# Mutations of a minibinder against a DUF2132 domain-containing protein

The binder covered a surface of the target, a bacterial DUF2132 domain-containing protein, made up of helices and adjoining loops. On one side lay a tryptophan, flanked by a proline and a glutamate. On the other lay an arginine and an asparagine, with proline, valine and leucine in nearby loops. All structures and outcomes described here were computed, and none was tested by experiment.

Target sequence: MTSQEQPRNPLHGLTLERIVTDLVDYYGWRELGRRVPVRCFNLDPSISSSLKFLRKTPWAREQVEQLYVQTRRADEREQQRRAKRAESSED

Starting design, 89 residues: ESEAMRRAKKFLDGLSDDDLAIVEKGLLDIDDALVALKSEVFKEIKANPGTEYAARGKKIFARLLAMLSSVYDLLIHIQEIRKRRAAQQ

In the starting design, helix 2 of the binder lay across target W59 and formed salt bridges from D31 and D32 to target R39 and from K46 to target E62. Helix 3 ran from target W59 and Q63 past P37 to L43. Each mutant was made from the running best and compared with it.

## V35Y and F42V

The predicted effect of V35Y with F42V was weaker binding. In helix 2, Y35 kept the valine's contacts with target F53 and W59 and added T57. Binder F42 had covered target P58, W59 and E62, whereas valine reached only W59. That lost coverage may have been costly, although the mutations were not separated.

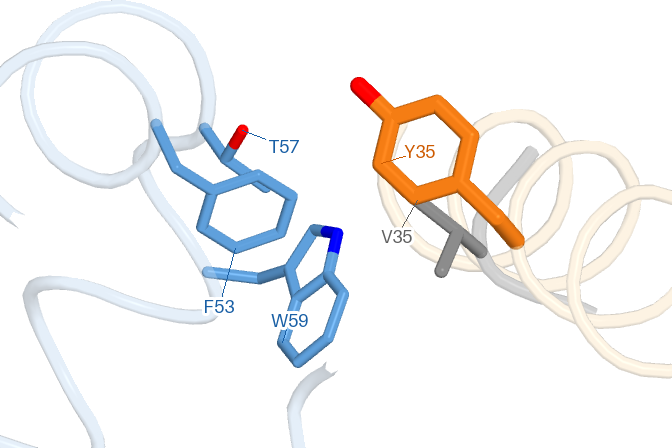
V35Y beside target F53, T57 and W59, with the old side chain in gray, the new one in orange and target residues in blue. Each close-up shows one of several predicted models, with close polar atoms joined by dashes; the text goes by what most predictions agree on, which may be fewer bonds.

## F42R

Judged against the running best, F42R conferred diminished predicted binding. Arginine still lay against target P58, W59 and E62 and added a salt bridge to E62. Binder Y72 gained target L43, while binder V35 lost target F53. The charge pair apparently could not replace a flat, nonpolar ring against proline and tryptophan.

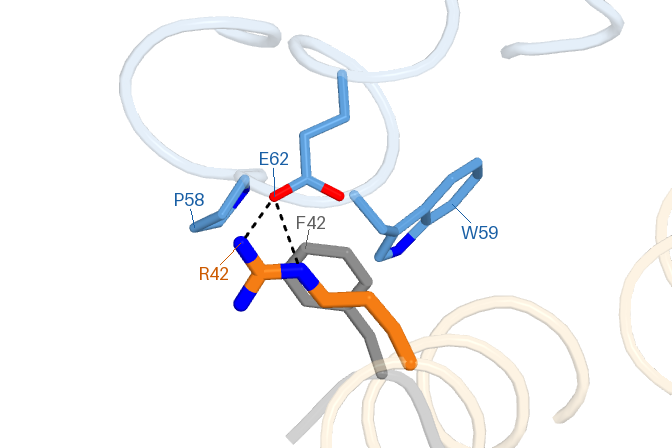
F42R with target P58, W59 and E62.

## S39M and F42V

Per the model, binding after S39M and F42V moved downward. Methionine replaced the helix 2 serine's hydrogen bond to target W59 with nonpolar contact, and valine again reached only W59. Binder V35 lost target F53 and W59, while binder D73 and I76 engaged target R30. The blame could not be assigned to either mutation alone.

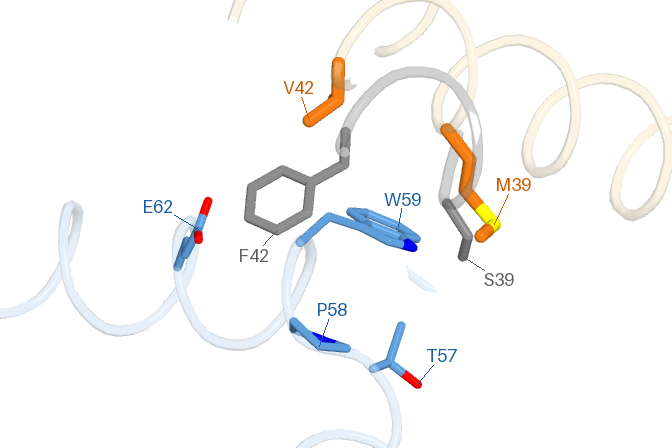
F42V and S39M near target T57, P58, W59 and E62.

## F61N

Benchmarked against the running best, the F61N mutant ranked higher for predicted binding. F61, in helix 3, had rested on target W59 and Q63, whereas asparagine made no lasting contact. Binder L68 now reached target W59, and binder Y72 reached target L43. Removing the bulky ring may have let the helix settle more favorably. This mutant became the running best.

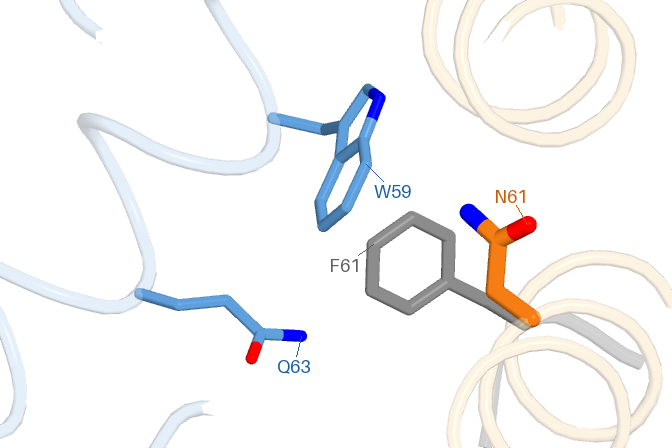
F61N with target W59 and Q63.

## L68K

L68K was predicted to make binding neither stronger nor weaker. Like leucine, the helix 3 lysine touched target W59, and its longer chain also reached target P37. Binder L28 gained contact and a backbone hydrogen bond with target R39, but binder Y72 lost target L43. Gains and losses may have balanced, and the mutation was not kept at this step.

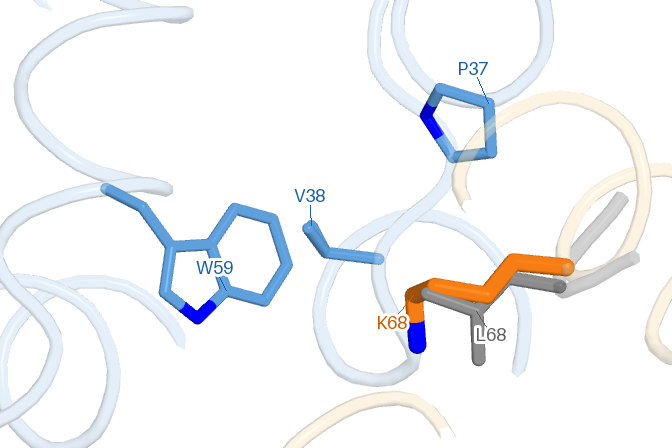
L68K among target P37, V38 and W59.

## K38R and S39P

K38R with S39P conferred greatly diminished predicted binding relative to the running best. Binder K38 had lain against target W59, and binder S39 had hydrogen-bonded to it. The mutant could not be placed reliably on the target, so its contacts were unknown. Proline lacks the amide hydrogen that a helix uses and may have distorted helix 2, but the arginine was not tested alone.

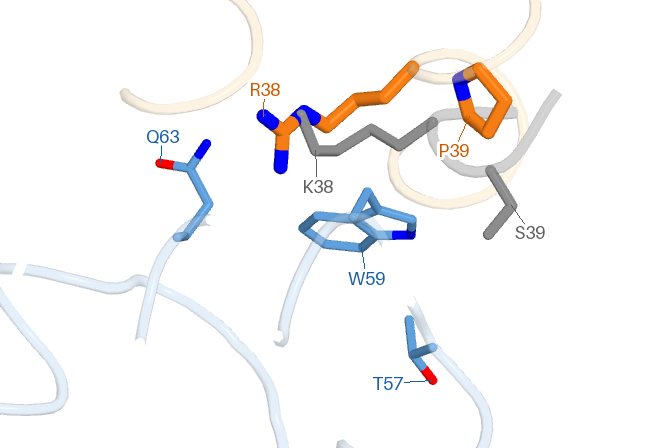
K38R and S39P near target T57, W59 and Q63.

## V35A and K46L

After V35A and K46L, modelled binding moved sharply downward. Alanine only grazed target W59, where valine had made firm contact, and binder S39 lost its hydrogen bond to that residue. Leucine, being uncharged, gave up the K46 salt bridge to target E62 and found no stable partner. Helix 2 thus lost both nonpolar and electrostatic support.

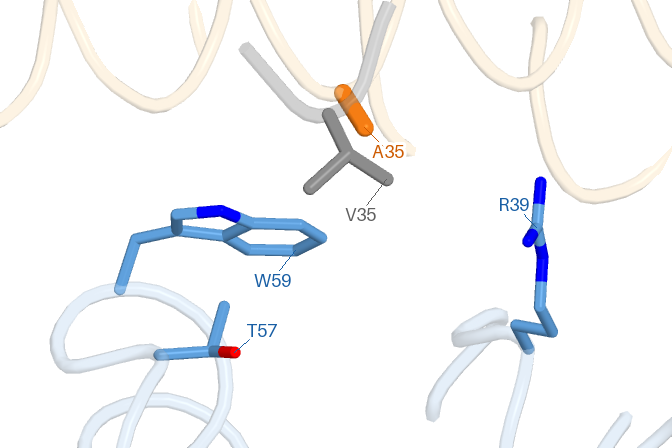
V35A with target R39, T57 and W59.

## Y72E

The Y72E mutant ranked below the running best for predicted binding. The helix 3 tyrosine had spread over target P37, V38, R39, N42 and L43 and hydrogen-bonded to the R39 backbone. Glutamate kept that bond and added others to the target's V38 backbone and N42, but lost P37 and L43. The site appeared to favor nonpolar coverage over extra hydrogen bonds from a charged group.

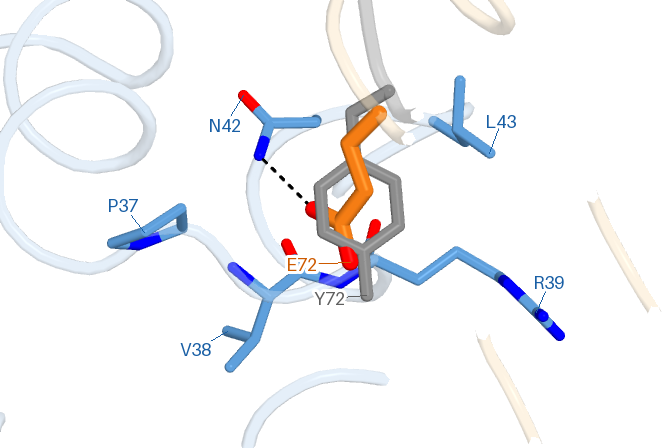
Y72E against target P37, V38, R39, N42 and L43.

## V35A

The expected effect of V35A alone was weaker binding. Contact with target W59 again became marginal, and the hydrogen bond from binder S39 disappeared, suggesting that a methyl group was too small here. The decline was smaller than when K46L accompanied it, which implied that the salt bridge from binder K46 to target E62 was useful.

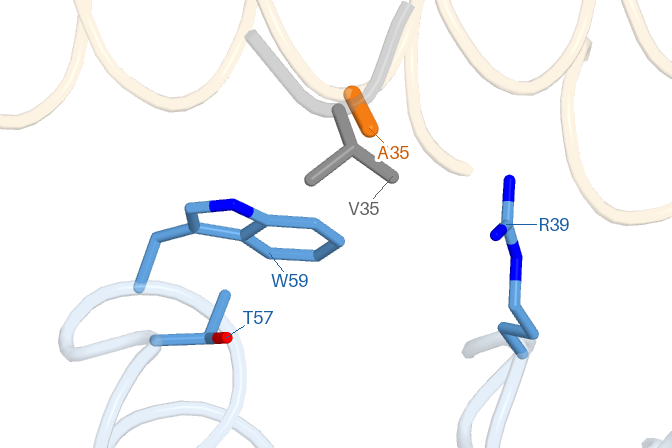
V35A beside target R39, T57 and W59.

## L75F and Q79E

Against the running best, L75F with Q79E conferred reduced predicted binding. In helix 3, phenylalanine met target L43 just as leucine had. Q79 had brushed target N42, L43 and D44, but glutamate held no lasting contact, and binder I76 lost target N42. Repulsion from target D44 or crowding by the larger ring could have been responsible.

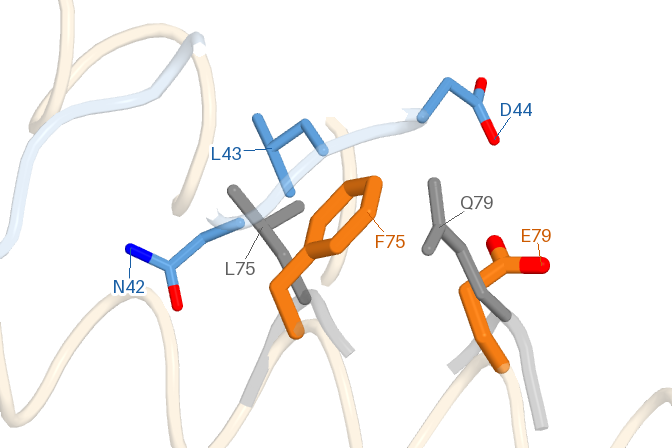
L75F and Q79E with target N42, L43 and D44.

## V35N and L68K

Per the model, V35N with L68K moved binding upward. Asparagine preserved the valine's contact with target W59, while the side chain at binder position 68 shifted from W59 to target P37. As with L68K alone, binder L28 engaged target R39 and binder Y72 lost target L43. Because L68K alone had been neutral, the gain probably required N35, by itself or with the lysine, though the contacts did not show why. Both mutations entered the running best.

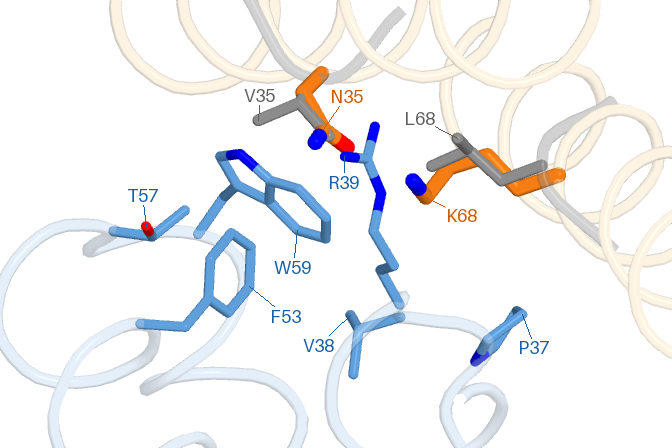
V35N and L68K among target P37, V38, R39, F53, T57 and W59.

## F42L

Benchmarked against the running best, F42L ranked lower for predicted binding. Leucine retained target P58, W59 and E62. Binder S39 lost its hydrogen bond to target W59, and binder S69 gained target P37. A branched aliphatic chain presumably fitted the proline and tryptophan less closely than an aromatic ring.

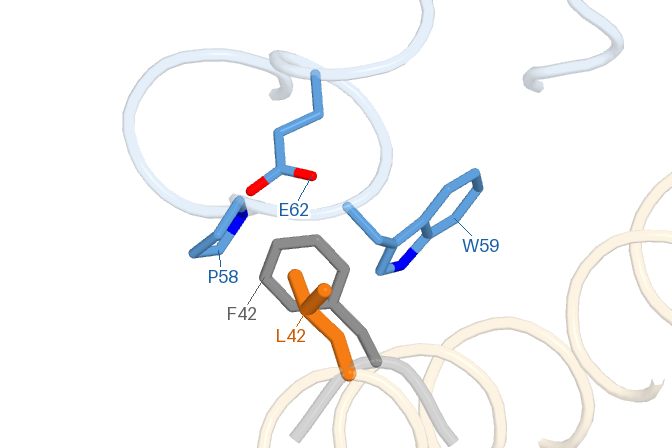
F42L with target P58, W59 and E62.

## K68M and Q79K

K68M with Q79K was predicted to weaken binding. Methionine met target W59 instead of P37, which binder S69 now touched, and binder L28 lost its contact and backbone hydrogen bond with target R39. K79 turned a glancing approach to target L43 and D44 into a salt bridge with D44. That bridge did not secure a net gain, although neither mutation was isolated.

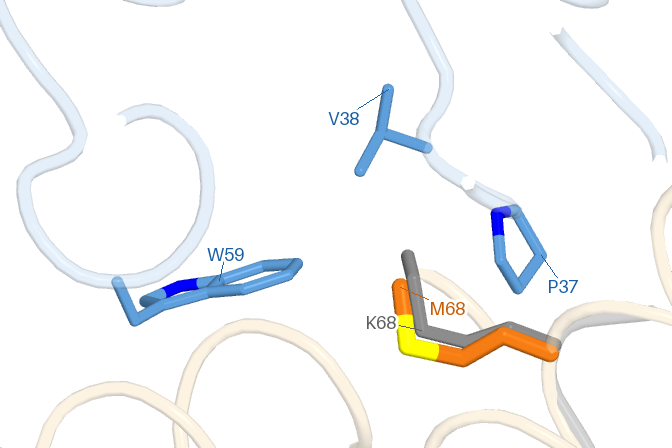
K68M near target P37, V38 and W59.

## F42Y and L75Q

Judged against the running best, F42Y with L75Q conferred poorer predicted binding. Tyrosine still covered target P58, W59 and E62, and glutamine still touched target L43, so the contacts did not explain the decline. Each mutation brought a polar group to a largely nonpolar contact, where shedding its water may have been costly.

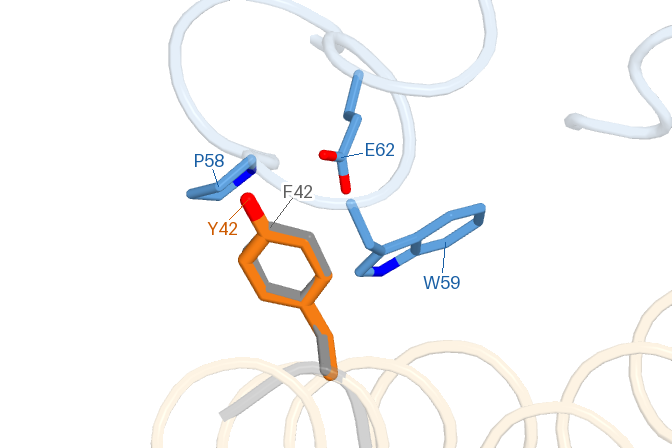
F42Y against target P58, W59 and E62.

## K38A and Y72L

After K38A and Y72L, modelled binding moved upward. Alanine kept the lysine's contact with target W59. Leucine covered target P37, V38, R39 and N42 as tyrosine had, without the hydrogen bond to the R39 backbone. Binder K68 gained a hydrogen bond to the target P37 backbone, while binder S39 lost its bond to target W59. Smaller nonpolar side chains may have allowed a closer fit, but neither could be credited separately. Both were carried into the running best.

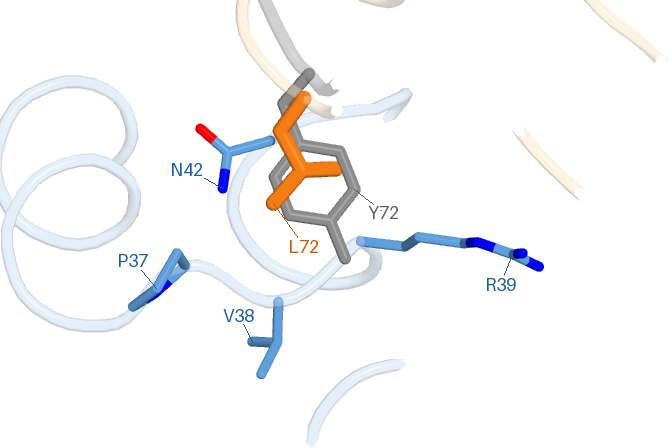
Y72L with target P37, V38, R39 and N42.

## A38P and L75Y

The mutant with A38P and L75Y ranked far below the running best for predicted binding. Proline still touched target W59, and tyrosine still touched target L43. Binder S39 regained its hydrogen bond to target W59 and binder S69 met target P37, but binder N35 lost W59, and binder L28 and D31 no longer nestled against target R39. These losses along helix 2 were consistent with distortion by proline, though the tyrosine may have contributed.

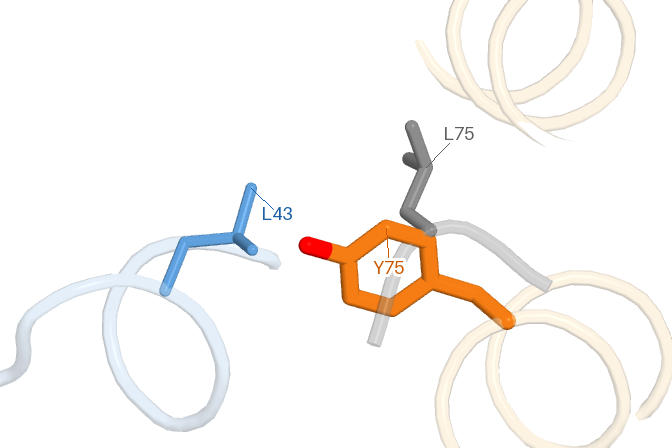
L75Y beside target L43.

## The final design

The best design overall carried V35N, K38A, F61N, L68K and Y72L. Its predicted binding ranked far above that of the starting design, and its interface was modelled with confidence.

Final sequence: ESEAMRRAKKFLDGLSDDDLAIVEKGLLDIDDALNALASEVFKEIKANPGTEYAARGKKINARLLAMKSSVLDLLIHIQEIRKRRAAQQ

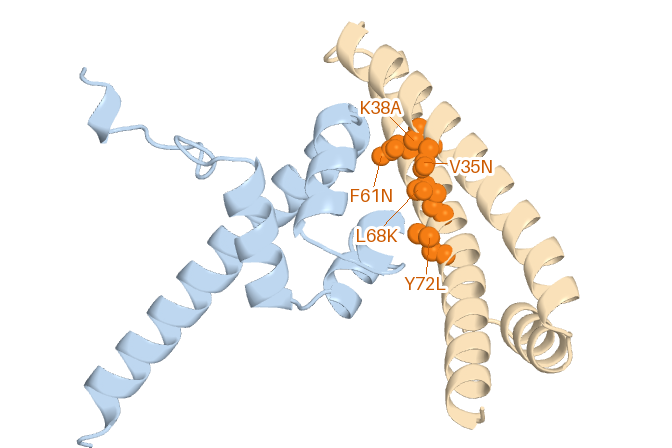
The final complex, with the target in pale blue, the binder in pale orange and side chains that differ from the start as orange spheres.

## What the predictions favored

Around target W59, the predictions favored phenylalanine at binder position 42, spanning target P58 to E62; every mutant that replaced it fared worse. Asparagine served at binder position 35, where alanine appeared too small, and alanine sufficed at position 38. At position 61, asparagine was preferred to a bulky ring. Binder L65 also lay against target W59, P37 and Q63.

Around target P37 to L43, the favored design placed nonpolar side chains at binder L72, L75 and I76, with K68 hydrogen-bonded to the target P37 backbone and Q79 to target D44. Complementary charges completed the interface: binder D31 and D32 paired with target R39, which L28 also contacted, and binder K46 paired with target E62. Of these charges, only K46 was mutated, and it appeared worth keeping.

The predictions argued against proline in helix 2, glutamate at binder position 72 and replacement of L75, although the prolines and the L75 substitutions were tested only alongside other mutations. Added salt bridges and hydrogen bonds did not reliably improve predicted binding, and appeared a poor exchange for a well-fitted nonpolar side chain.